Scientist: The target is an adenylyltransferase AadA C-terminal domain-containing protein from Actinomycetes, possibly just one domain of it. Its sequence is: MQTLQALITREAPGSPVGTYVTGSSCDGGLRPASDLDILLITRVSLQASERRILVDHLLGHSGRRATKQPGRPVELTSLVLGDVKPWRYPAMRDFLYGEWRRADYEAGHLPCREADPNLPVILTVAREHSSVLMGPPLAELTDLVPREHLTQSMFDVLPSLLDDLVGDERNVLLTLARILYTLRTGVIAPKDVAAADVRSTLAPAHAQLLDFAAQAYRGELHDDWTELGSEASAVASALTDRITALRPRRVEGAEH

The starting design is a 63-residue minibinder with three helices: SEEEAVEALRRRIMRRVSPSSSRAEVVRETLREVRKAFGVPLGSNEPMTFAMLFLAIRLYTLL

Modelled complex:
């Protein structure tokens, strides 16, 4: 009782107006290693002291990736209400905590406000598939992302997505497949559904590797990519070529 | 201790949820215990606090 009372006396950072559990973890039950994805909407941008408070708490309570220790890894994204209603592009992220950045936080780095090309897809999916921890439904706090900005964001993420390929092959290949699917159809589907559609346009060996990634995503096998690096690179290149072929005509030449 | 208090809340949540529970159900049961700990009625429009947010996150990561 007194211990819980000490927890209650702390103040909310940035005047939160909504908090949501997001991501695709709604498909079954709780899994010990599954991530917890949190979206926070605040009225105002976080102050540095509030960012420190968030980082320190999350460092203490977020589970580490690929460990035997109990606890889920946490990803927490914070957005400012005025950046998502009315909708603005580029999409601005006010704060990010993620376990892949743990070393940065331990070195004293505080997440700052910056553009994040992942946000248009994140928000589009979360408006349909989020659970409310606090506040109104997410759709009441955010405008729909216009199709043109969703499309542009998928091109804008390609460099960083490809930089992450080695060591994250399953996720990168499936994300590329979903980008291609979304550009072709205008619909965002689960990654394995998107992969099943786009594999039909690939060479047989590339399609087989994409199917391997989708099977691992569904939990049907344990994937090991250590001997598949060049194959994964070839599939990523094939998908990227198809994605870039759908890019609108460049306007830089028209300046003349 | 704070850890013992959190564990007691986690155990109450786990009695009402299972590995097959939906995310919405897990969120609902977690919120029930957080609101009870803070004396906040269900359906209240009271602002979320740091403490409520972090208790909810901390409980969820241990489920």
């Amino acid at each position: 009782m007194q211990t819980l009372q000490a927890l209650i006396t702390r103040e909310a950072p940035g005047s939160p107006v909504g908090t949501y559990v997001t991501g695709s973890s709604c498909d079954g039950g709780l899994r010990p290693a599954s991530d917890l994805d949190i979206l926070l909407i605040t009225r105002v941008s976080l102050q540095a002291s509030e960012r420190r408070i968030l980082v320190d708490h999350l460092l203490g309570h977020s589970g580490r990736r690929a460990t035997k220790q109990p606890g889920r890894p946490v990803e927490l994204t914070s957005l400012v209400l005025g950046d998502v209603k009315p909708w603005r592009y580029p999409a601005m992220r006010d704060f990010l905590y993620g376990e892949w950045r743990r070393a940065d936080y331990e070195a004293g780095h505080l997440p700052c406000r910056e553009a994040d090309p992942n946000l248009p897809v994140i928000l589009t999916v979360a408006r349909e598939h989020s659970s409310v921890l606090m506040g109104p439904p997410l759709a009441e706090l955010t405008d729909l992302v216009p199709r043109e900005h969703l499309t542009q964001s998928m091109f804008d993420v390609l460099p960083s997505l490809l930089d992450d390929l080695v060591g994250d092959e399953r996720n990168v290949l499936l994300t590329l497949a979903r980008i291609l699917y979304t550009l072709r159809t205008g619909v965002i589907a689960p990654k394995d559904v998107a992969a099943a559609d786009v594999r039909s346009t690939l060479a047989p060996a590339h399609a087989q590797l994409l199917d391997f990634a989708a099977q691992a995503y569904r939990g049907e096998l344990h994937d090991d990519w250590t001997e598949l690096g060049s194959e994964a690179s070839a599939v990523a290149s094939a998908l990227t070529d198809r994605i870039t072929a759908l890019r609108p005509r460049r306007v830089e030449g028209a300046e003349h | 201790s704070e850890e013992e208090a959190v564990e007691a809340l986690r155990r109450r949540i786990m009695r009402r949820v299972s590995p097959s529970s939906s995310r919405a159900e897990v969120v609902r049961e977690t919120l029930r215990e957080v609101r009870k700990a803070f004396g906040v009625p269900l359906g209240s429009n009271e602002p979320m606090t740091f403490a409520m947010l972090f208790l909810a996150i901390r409980l969820y990561t241990l489920l």

What is the site like?

Colleague: It combines hydrophobic target residues from helices, such as I8 and L54, and strands, such as V21 and L133, with loops offering backbone hydrogen bonds. The structures and outcomes here all come from computation, with no assay behind them.

Scientist: With the starting design as the parent, how would L9->D, L31->R and A51->Y change the interaction?

Colleague: They are predicted to weaken it greatly. In the parent, binder L31 rests against target L133, A51 against target I8, and L9 grazes target L4. The variant cannot be placed reliably. Charge and bulk at these nonpolar contacts are plausible causes.

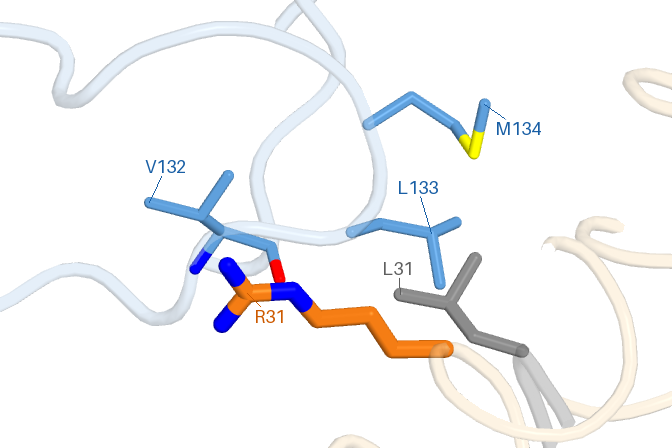
L31->R near target V132, L133 and M134, with the old side chain gray, the new one orange and target residues blue. The close-ups each come from a single predicted structure, whose polar contacts are dashed; only those that persist from model to model count as bonds in the text.

Scientist: Would A5->E with R58->Y be expected to raise or lower binding?

Colleague: Lower it, most likely. Binder A5 touches target L4, whereas glutamate, a poor partner for leucine, finds no lasting contact. Tyrosine keeps the arginine's contact with target H61. Elsewhere, binder V27 loses target L133.

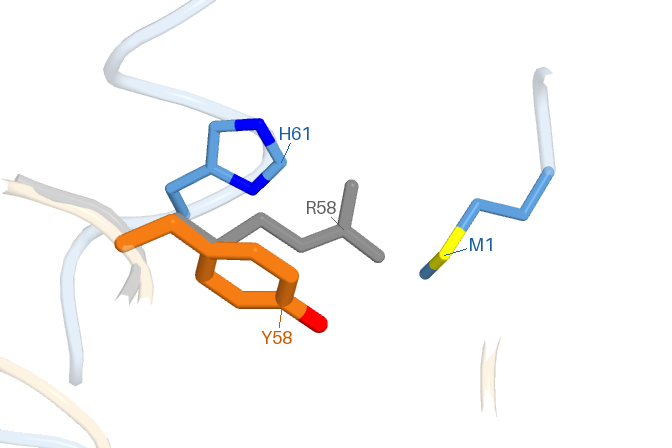
R58->Y, shown with target M1 and H61.

Scientist: Is a design with S1->E, V27->L and R58->Y better than the parent, worse or the same?

Colleague: Worse, by prediction. Binder V27 fits against target V21, S131 and L133; the longer leucine meets L36 and L133. Nearby binder R23 loses hydrogen bonds to target H129 and S131, so the added length may disturb its neighbor. Binder residue 1 loses a faint touch on target T3, while residue 58 stays on target H61.

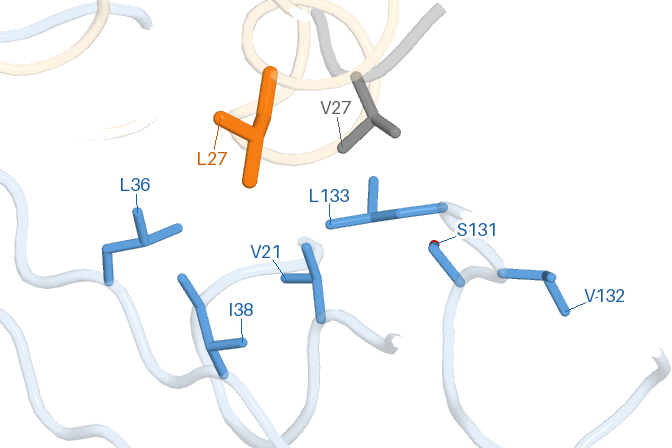
V27->L among target V21, L36, S131 and L133.

Scientist: After E2->V and R23->N, does the binder hold the target more or less avidly?

Colleague: Less avidly, the prediction suggests. Binder R23 hydrogen bonds to target S131 and the backbone of T22 and H129. Asparagine, perhaps too short to reach them, bonds to the target backbone at S25 and G28 instead. Binder residue 2 trades target T3 and L7 for L4.

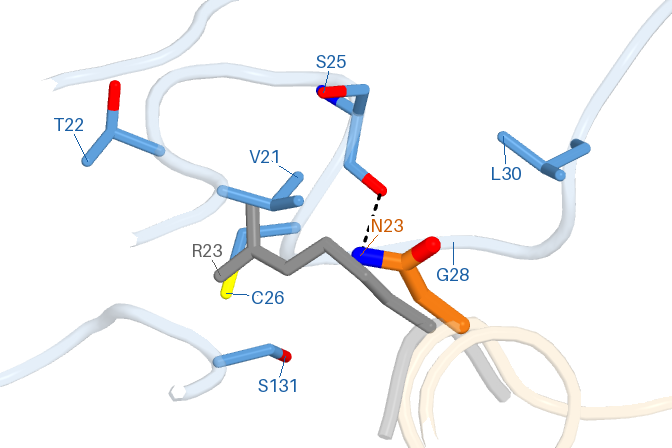
R23->N with target T22, S25, G28 and S131.

Scientist: Rate F50->N with F54->S as positive, negative or null for affinity.

Colleague: Strongly negative, as computed. Binder F50 covers target A12 and P13, and binder F54 lies against target L54 and H57. No dependable arrangement emerges for the variant, probably because small polar side chains cannot replace the surface those rings bury.

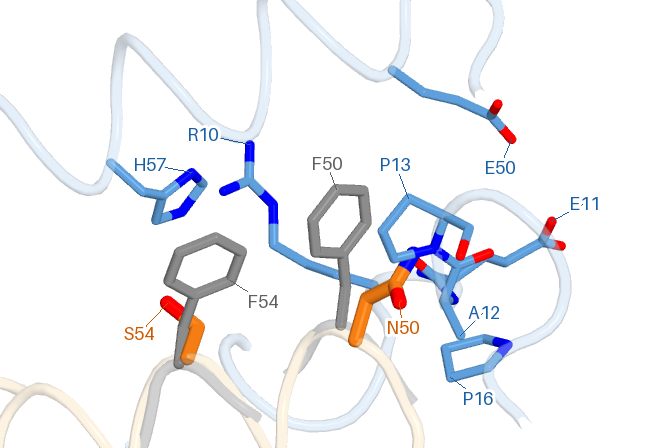
F50->N and F54->S laid onto the parent's pose, near target A12, P13 and H57.

Scientist: What would A5->E with R58->L do to the interaction?

Colleague: It is expected to weaken it sharply. The parent's contacts here are with target L4 and H61, but the variant's placement is too uncertain to compare. Since A5->E with R58->Y costs less, tyrosine is tolerated better than leucine in this background, perhaps because it suits a neighboring histidine better.

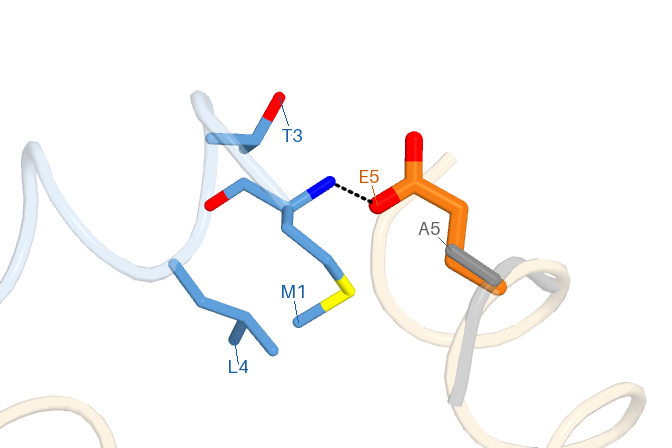
A5->E beside target M1, T3 and L4.

Scientist: Relative to the parent, would R23->Q with Y60->L raise or lower binding?

Colleague: Raise it greatly, by prediction, and this design becomes the parent. Binder Q23 keeps the hydrogen bond to target S131 and bonds to the backbone of V21 and G28. Binder L60 retains the tyrosine's contact with target L36 and backbone bond to R72, while exchanging L30 for L133. The binder shifts, and its F50 gains target I8 and a backbone bond with E11. Smaller side chains may let it settle better, though neither substitution is tested alone.

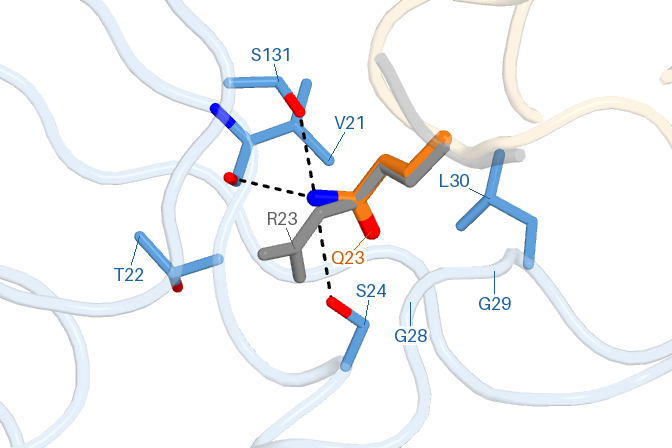
R23->Q with target V21, G28, G29 and S131.

Scientist: Is T49->E with F54->Q and L63->Q better than this new parent, worse or the same?

Colleague: Worse for predicted binding. Binder F54 now nestles among target I8, I53, L54 and H57, whereas glutamine only skims R10 and H57. Binder residue 49 loses target E11, possibly through repulsion between glutamates, and residue 63 remains marginal. The binder also moves, separating its F50 from target I8.

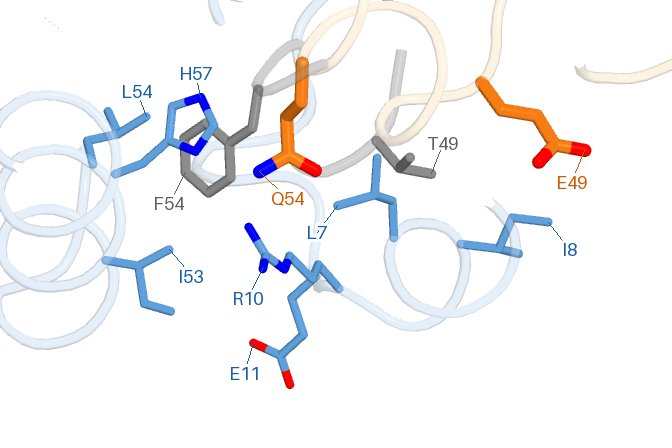
F54->Q and T49->E near target I8, E11, I53, L54 and H57.

Scientist: With A51->L, L62->V and L63->F, is binding more or less avid?

Colleague: Far less avid, as modelled. Binder A51 sits close enough to target I8 for a backbone hydrogen bond. Leucine meets target T9 instead, and binder F54 loses I8 too, suggesting there is little room here. Binder residue 62 loses a glancing contact with target G71, while F63 gains a backbone bond to target R72.

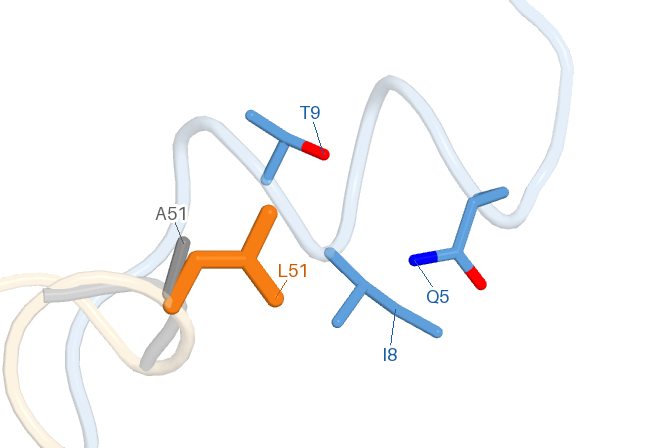
A51->L beside target Q5, I8 and T9.

Scientist: Are L31->R, E46->L and I57->W together positive, negative or null for affinity?

Colleague: Heavily negative in the prediction, with no trustworthy placement. In the parent, binder L31 contacts target L133, I57 contacts target L58 and V74, and E46 brushes target M134. A charge at the first patch or a bulky ring at the second could spoil the fit.

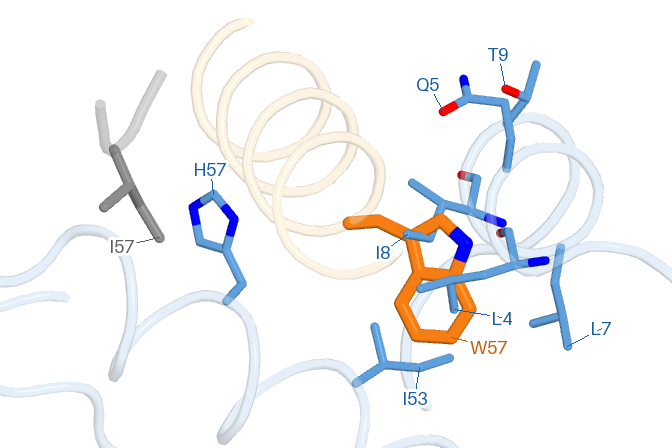
I57->W laid onto the parent's pose, with target L4, I8, I53 and H57.

Scientist: How would F54->T with R58->T change the interaction?

Colleague: It would weaken it considerably, according to the prediction. Of the phenylalanine's target partners, threonine keeps only H57, giving up I8, I53 and L54. Binder T58 still touches target H61 but lacks the arginine's hydrogen bond to it. Backbone bonds to target I8 and E11 also go, so these long side chains may help seat the whole third helix.

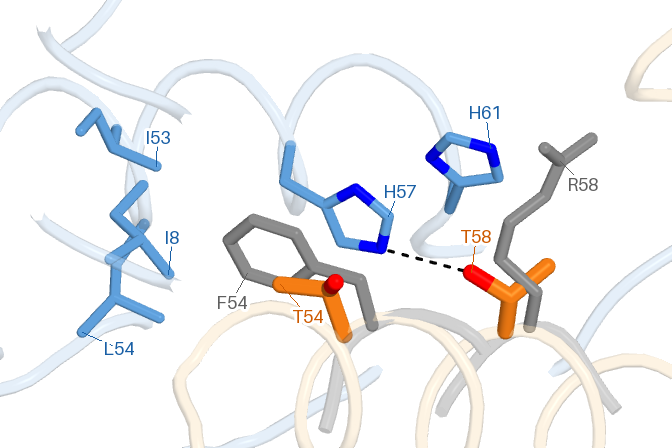
F54->T and R58->T with target I8, I53, L54, H57 and H61.

Scientist: Should F50->G with L60->R raise or lower binding?

Colleague: The expectation is that it lowers it. Binder F50 lies between the target's E11 to P13 loop and its helical I8, E50, I53 and L54. Glycine has no side chain to fill that space. Binder R60 keeps target L36 and bonds to the backbone of G29, but brings its positive charge near target R72. The binder shifts, and either substitution could contribute.

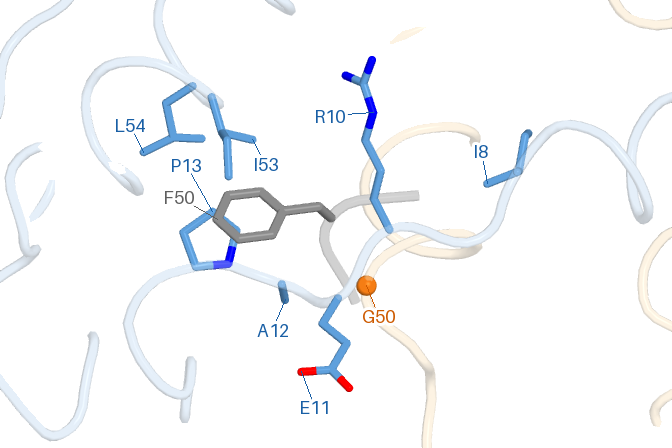
F50->G among target I8, E11, P13, I53 and L54.

Scientist: Is a design with V26->I, M48->L and A56->V better, worse or the same?

Colleague: Better for computed binding, so all three carry forward into the parent. Binder A56 hardly reaches target L133, whereas valine sits against it, plausibly filling a hydrophobic gap. Binder L48 touches target T19, L133 and M134 more lightly than methionine does, and I26 has no stable partner. Meanwhile, binder T49 gains target T9 and R10, and binder L60 loses target L133. The credit belongs to the set.

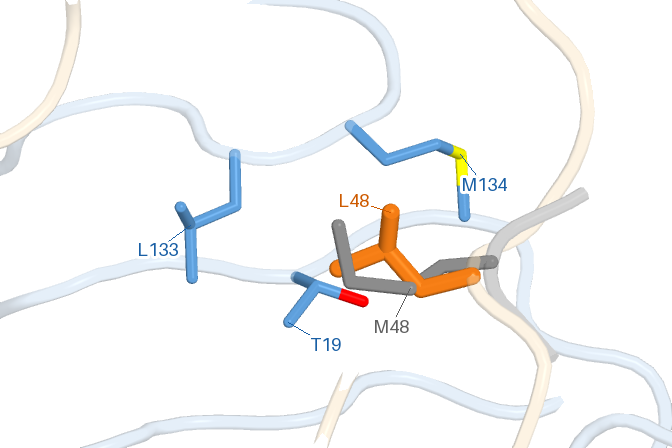
M48->L beside target T19, L133 and M134.

Scientist: After F50->K and L63->F, does it bind more or less avidly?

Colleague: Much less avidly, by prediction. Lysine stays along the target loop, hydrogen bonding to the backbone of A12 and G14, but abandons the ring's contacts with target I8, I53 and L54, and the binder shifts. Binder F63 again gains a backbone bond to target R72. These polar contacts seem a poor exchange for a buried ring.

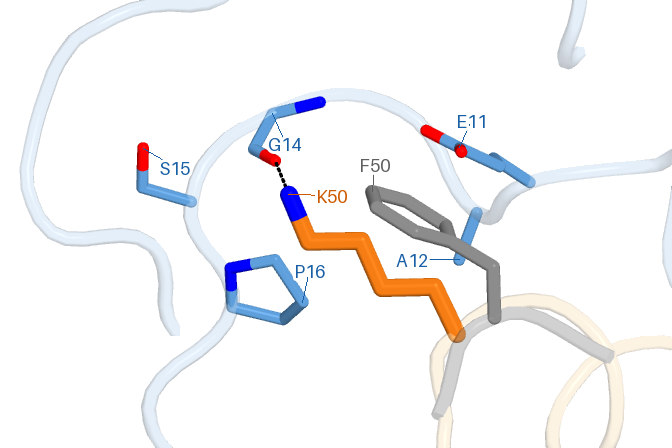
F50->K with the old binder laid onto the new pose, near target E11, A12, G14 and P16.

Scientist: How do you rate L31->D with V56->A for affinity?

Colleague: Very negative, as predicted. Both positions still contact target L133, so their contacts alone don't explain it. Placing a carboxylate against leucine probably carries a desolvation cost, and the alanine undoes part of the last gain's set of substitutions. Binder T49 also loses target T9 and E11.

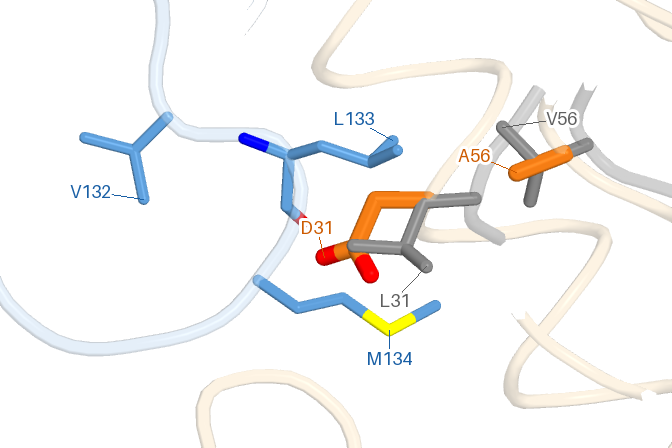
L31->D and V56->A by target V132, L133 and M134.

Scientist: How would Q23->R with I26->V change the interaction?

Colleague: It is predicted to stay about the same, and the parent is kept. Like glutamine, binder R23 hydrogen bonds to target S131 and G28, though it bonds to the backbone of T22 and H129 in place of V21. Binder V26 merely brushes target L30. Both substitutions restore starting residues, hinting that the earlier gains owe more to binder position 60 and to 48 or 56.

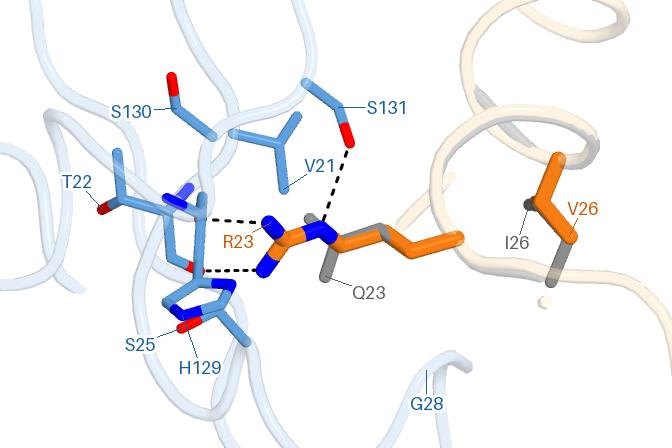
Q23->R and I26->V with target V21, T22, G28, H129 and S131.

Scientist: Would P47->Y, L53->F and F54->Y raise or lower binding?

Colleague: Lower it steeply, in the prediction. Binder Y54 keeps target H57 but loses I8, I53 and L54, perhaps because its hydroxyl is unwelcome among them. Binder Y47 loses the proline's contact with target P16, while F53 settles against target T19. Binder T49 also comes away from target T9, R10 and E11.

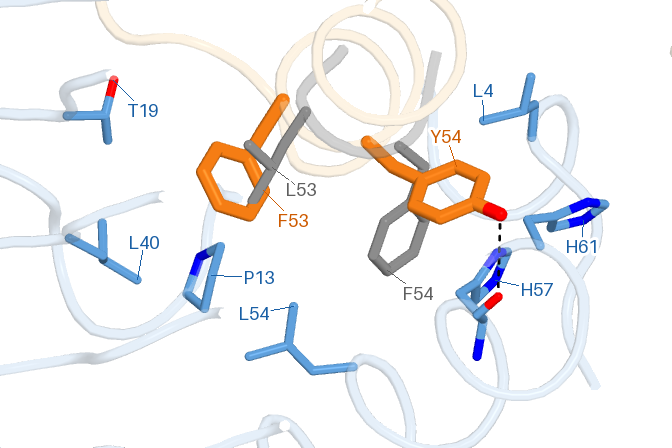
F54->Y and L53->F near target P13, T19, L54 and H57.

Scientist: Is R58->V with T61->Y better than the parent, worse or the same?

Colleague: Worse, as modelled. Valine still touches target H61, but loses the arginine's hydrogen bond to it and its contact with target H57. Binder Y61 spreads over target H61, G71, R72 and V74, yet lacks the threonine's backbone bond to R72. The added surface apparently fails to repay those bonds.

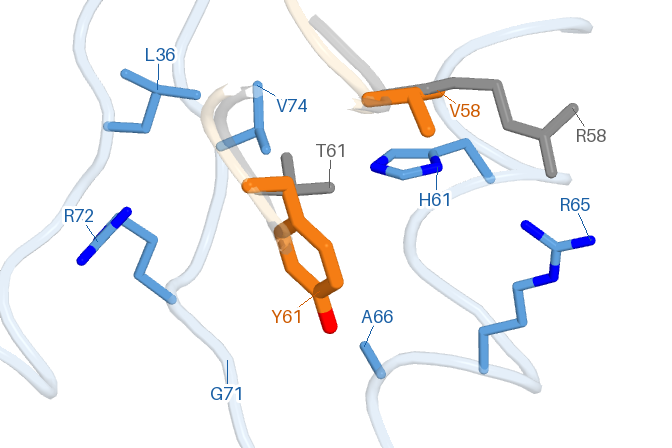
T61->Y and R58->V with target H61, G71, R72 and V74.

Scientist: Which design is best overall?

Colleague: The one carrying R23->Q, V26->I, M48->L, A56->V and Y60->L. It is predicted to bind far better than the start, with a confidently modelled interface. Its sequence is: SEEEAVEALRRRIMRRVSPSSSQAEIVRETLREVRKAFGVPLGSNEPLTFAMLFLVIRLLTLL

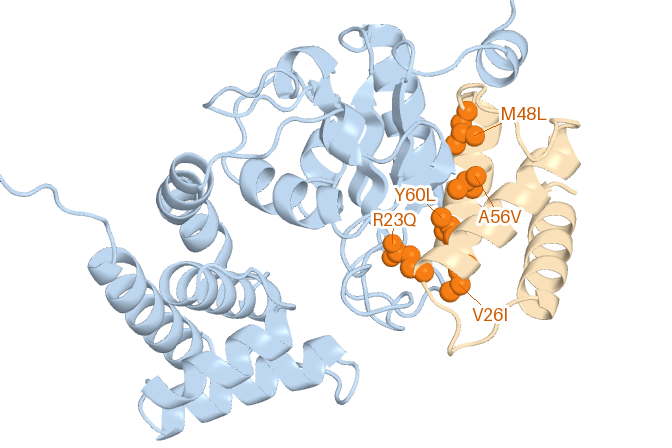
The whole final complex, with the target pale blue, the binder pale orange and side chains that differ from the start as orange spheres.

Scientist: What does this target want from a binder?

Colleague: Since the substitutions come in groups, the preferences are inferred. The predictions favor phenylalanines at binder positions 50 and 54, against target I8, I53 and L54, with a small alanine at binder 51. They favor aliphatic binder residues V27, L31 and V56 around target L133, I57 against target L58 and V74, and L60 against target L36.

For polar contacts, they favor glutamine or arginine at binder 23 to reach target S131, arginine at 58 to bond with target H61, and threonine at 61, whose backbone pairs with target R72. They disfavor designs with charge at binder 31 or 60, extra bulk at 27, 51 or 57, or small or polar replacements for either phenylalanine.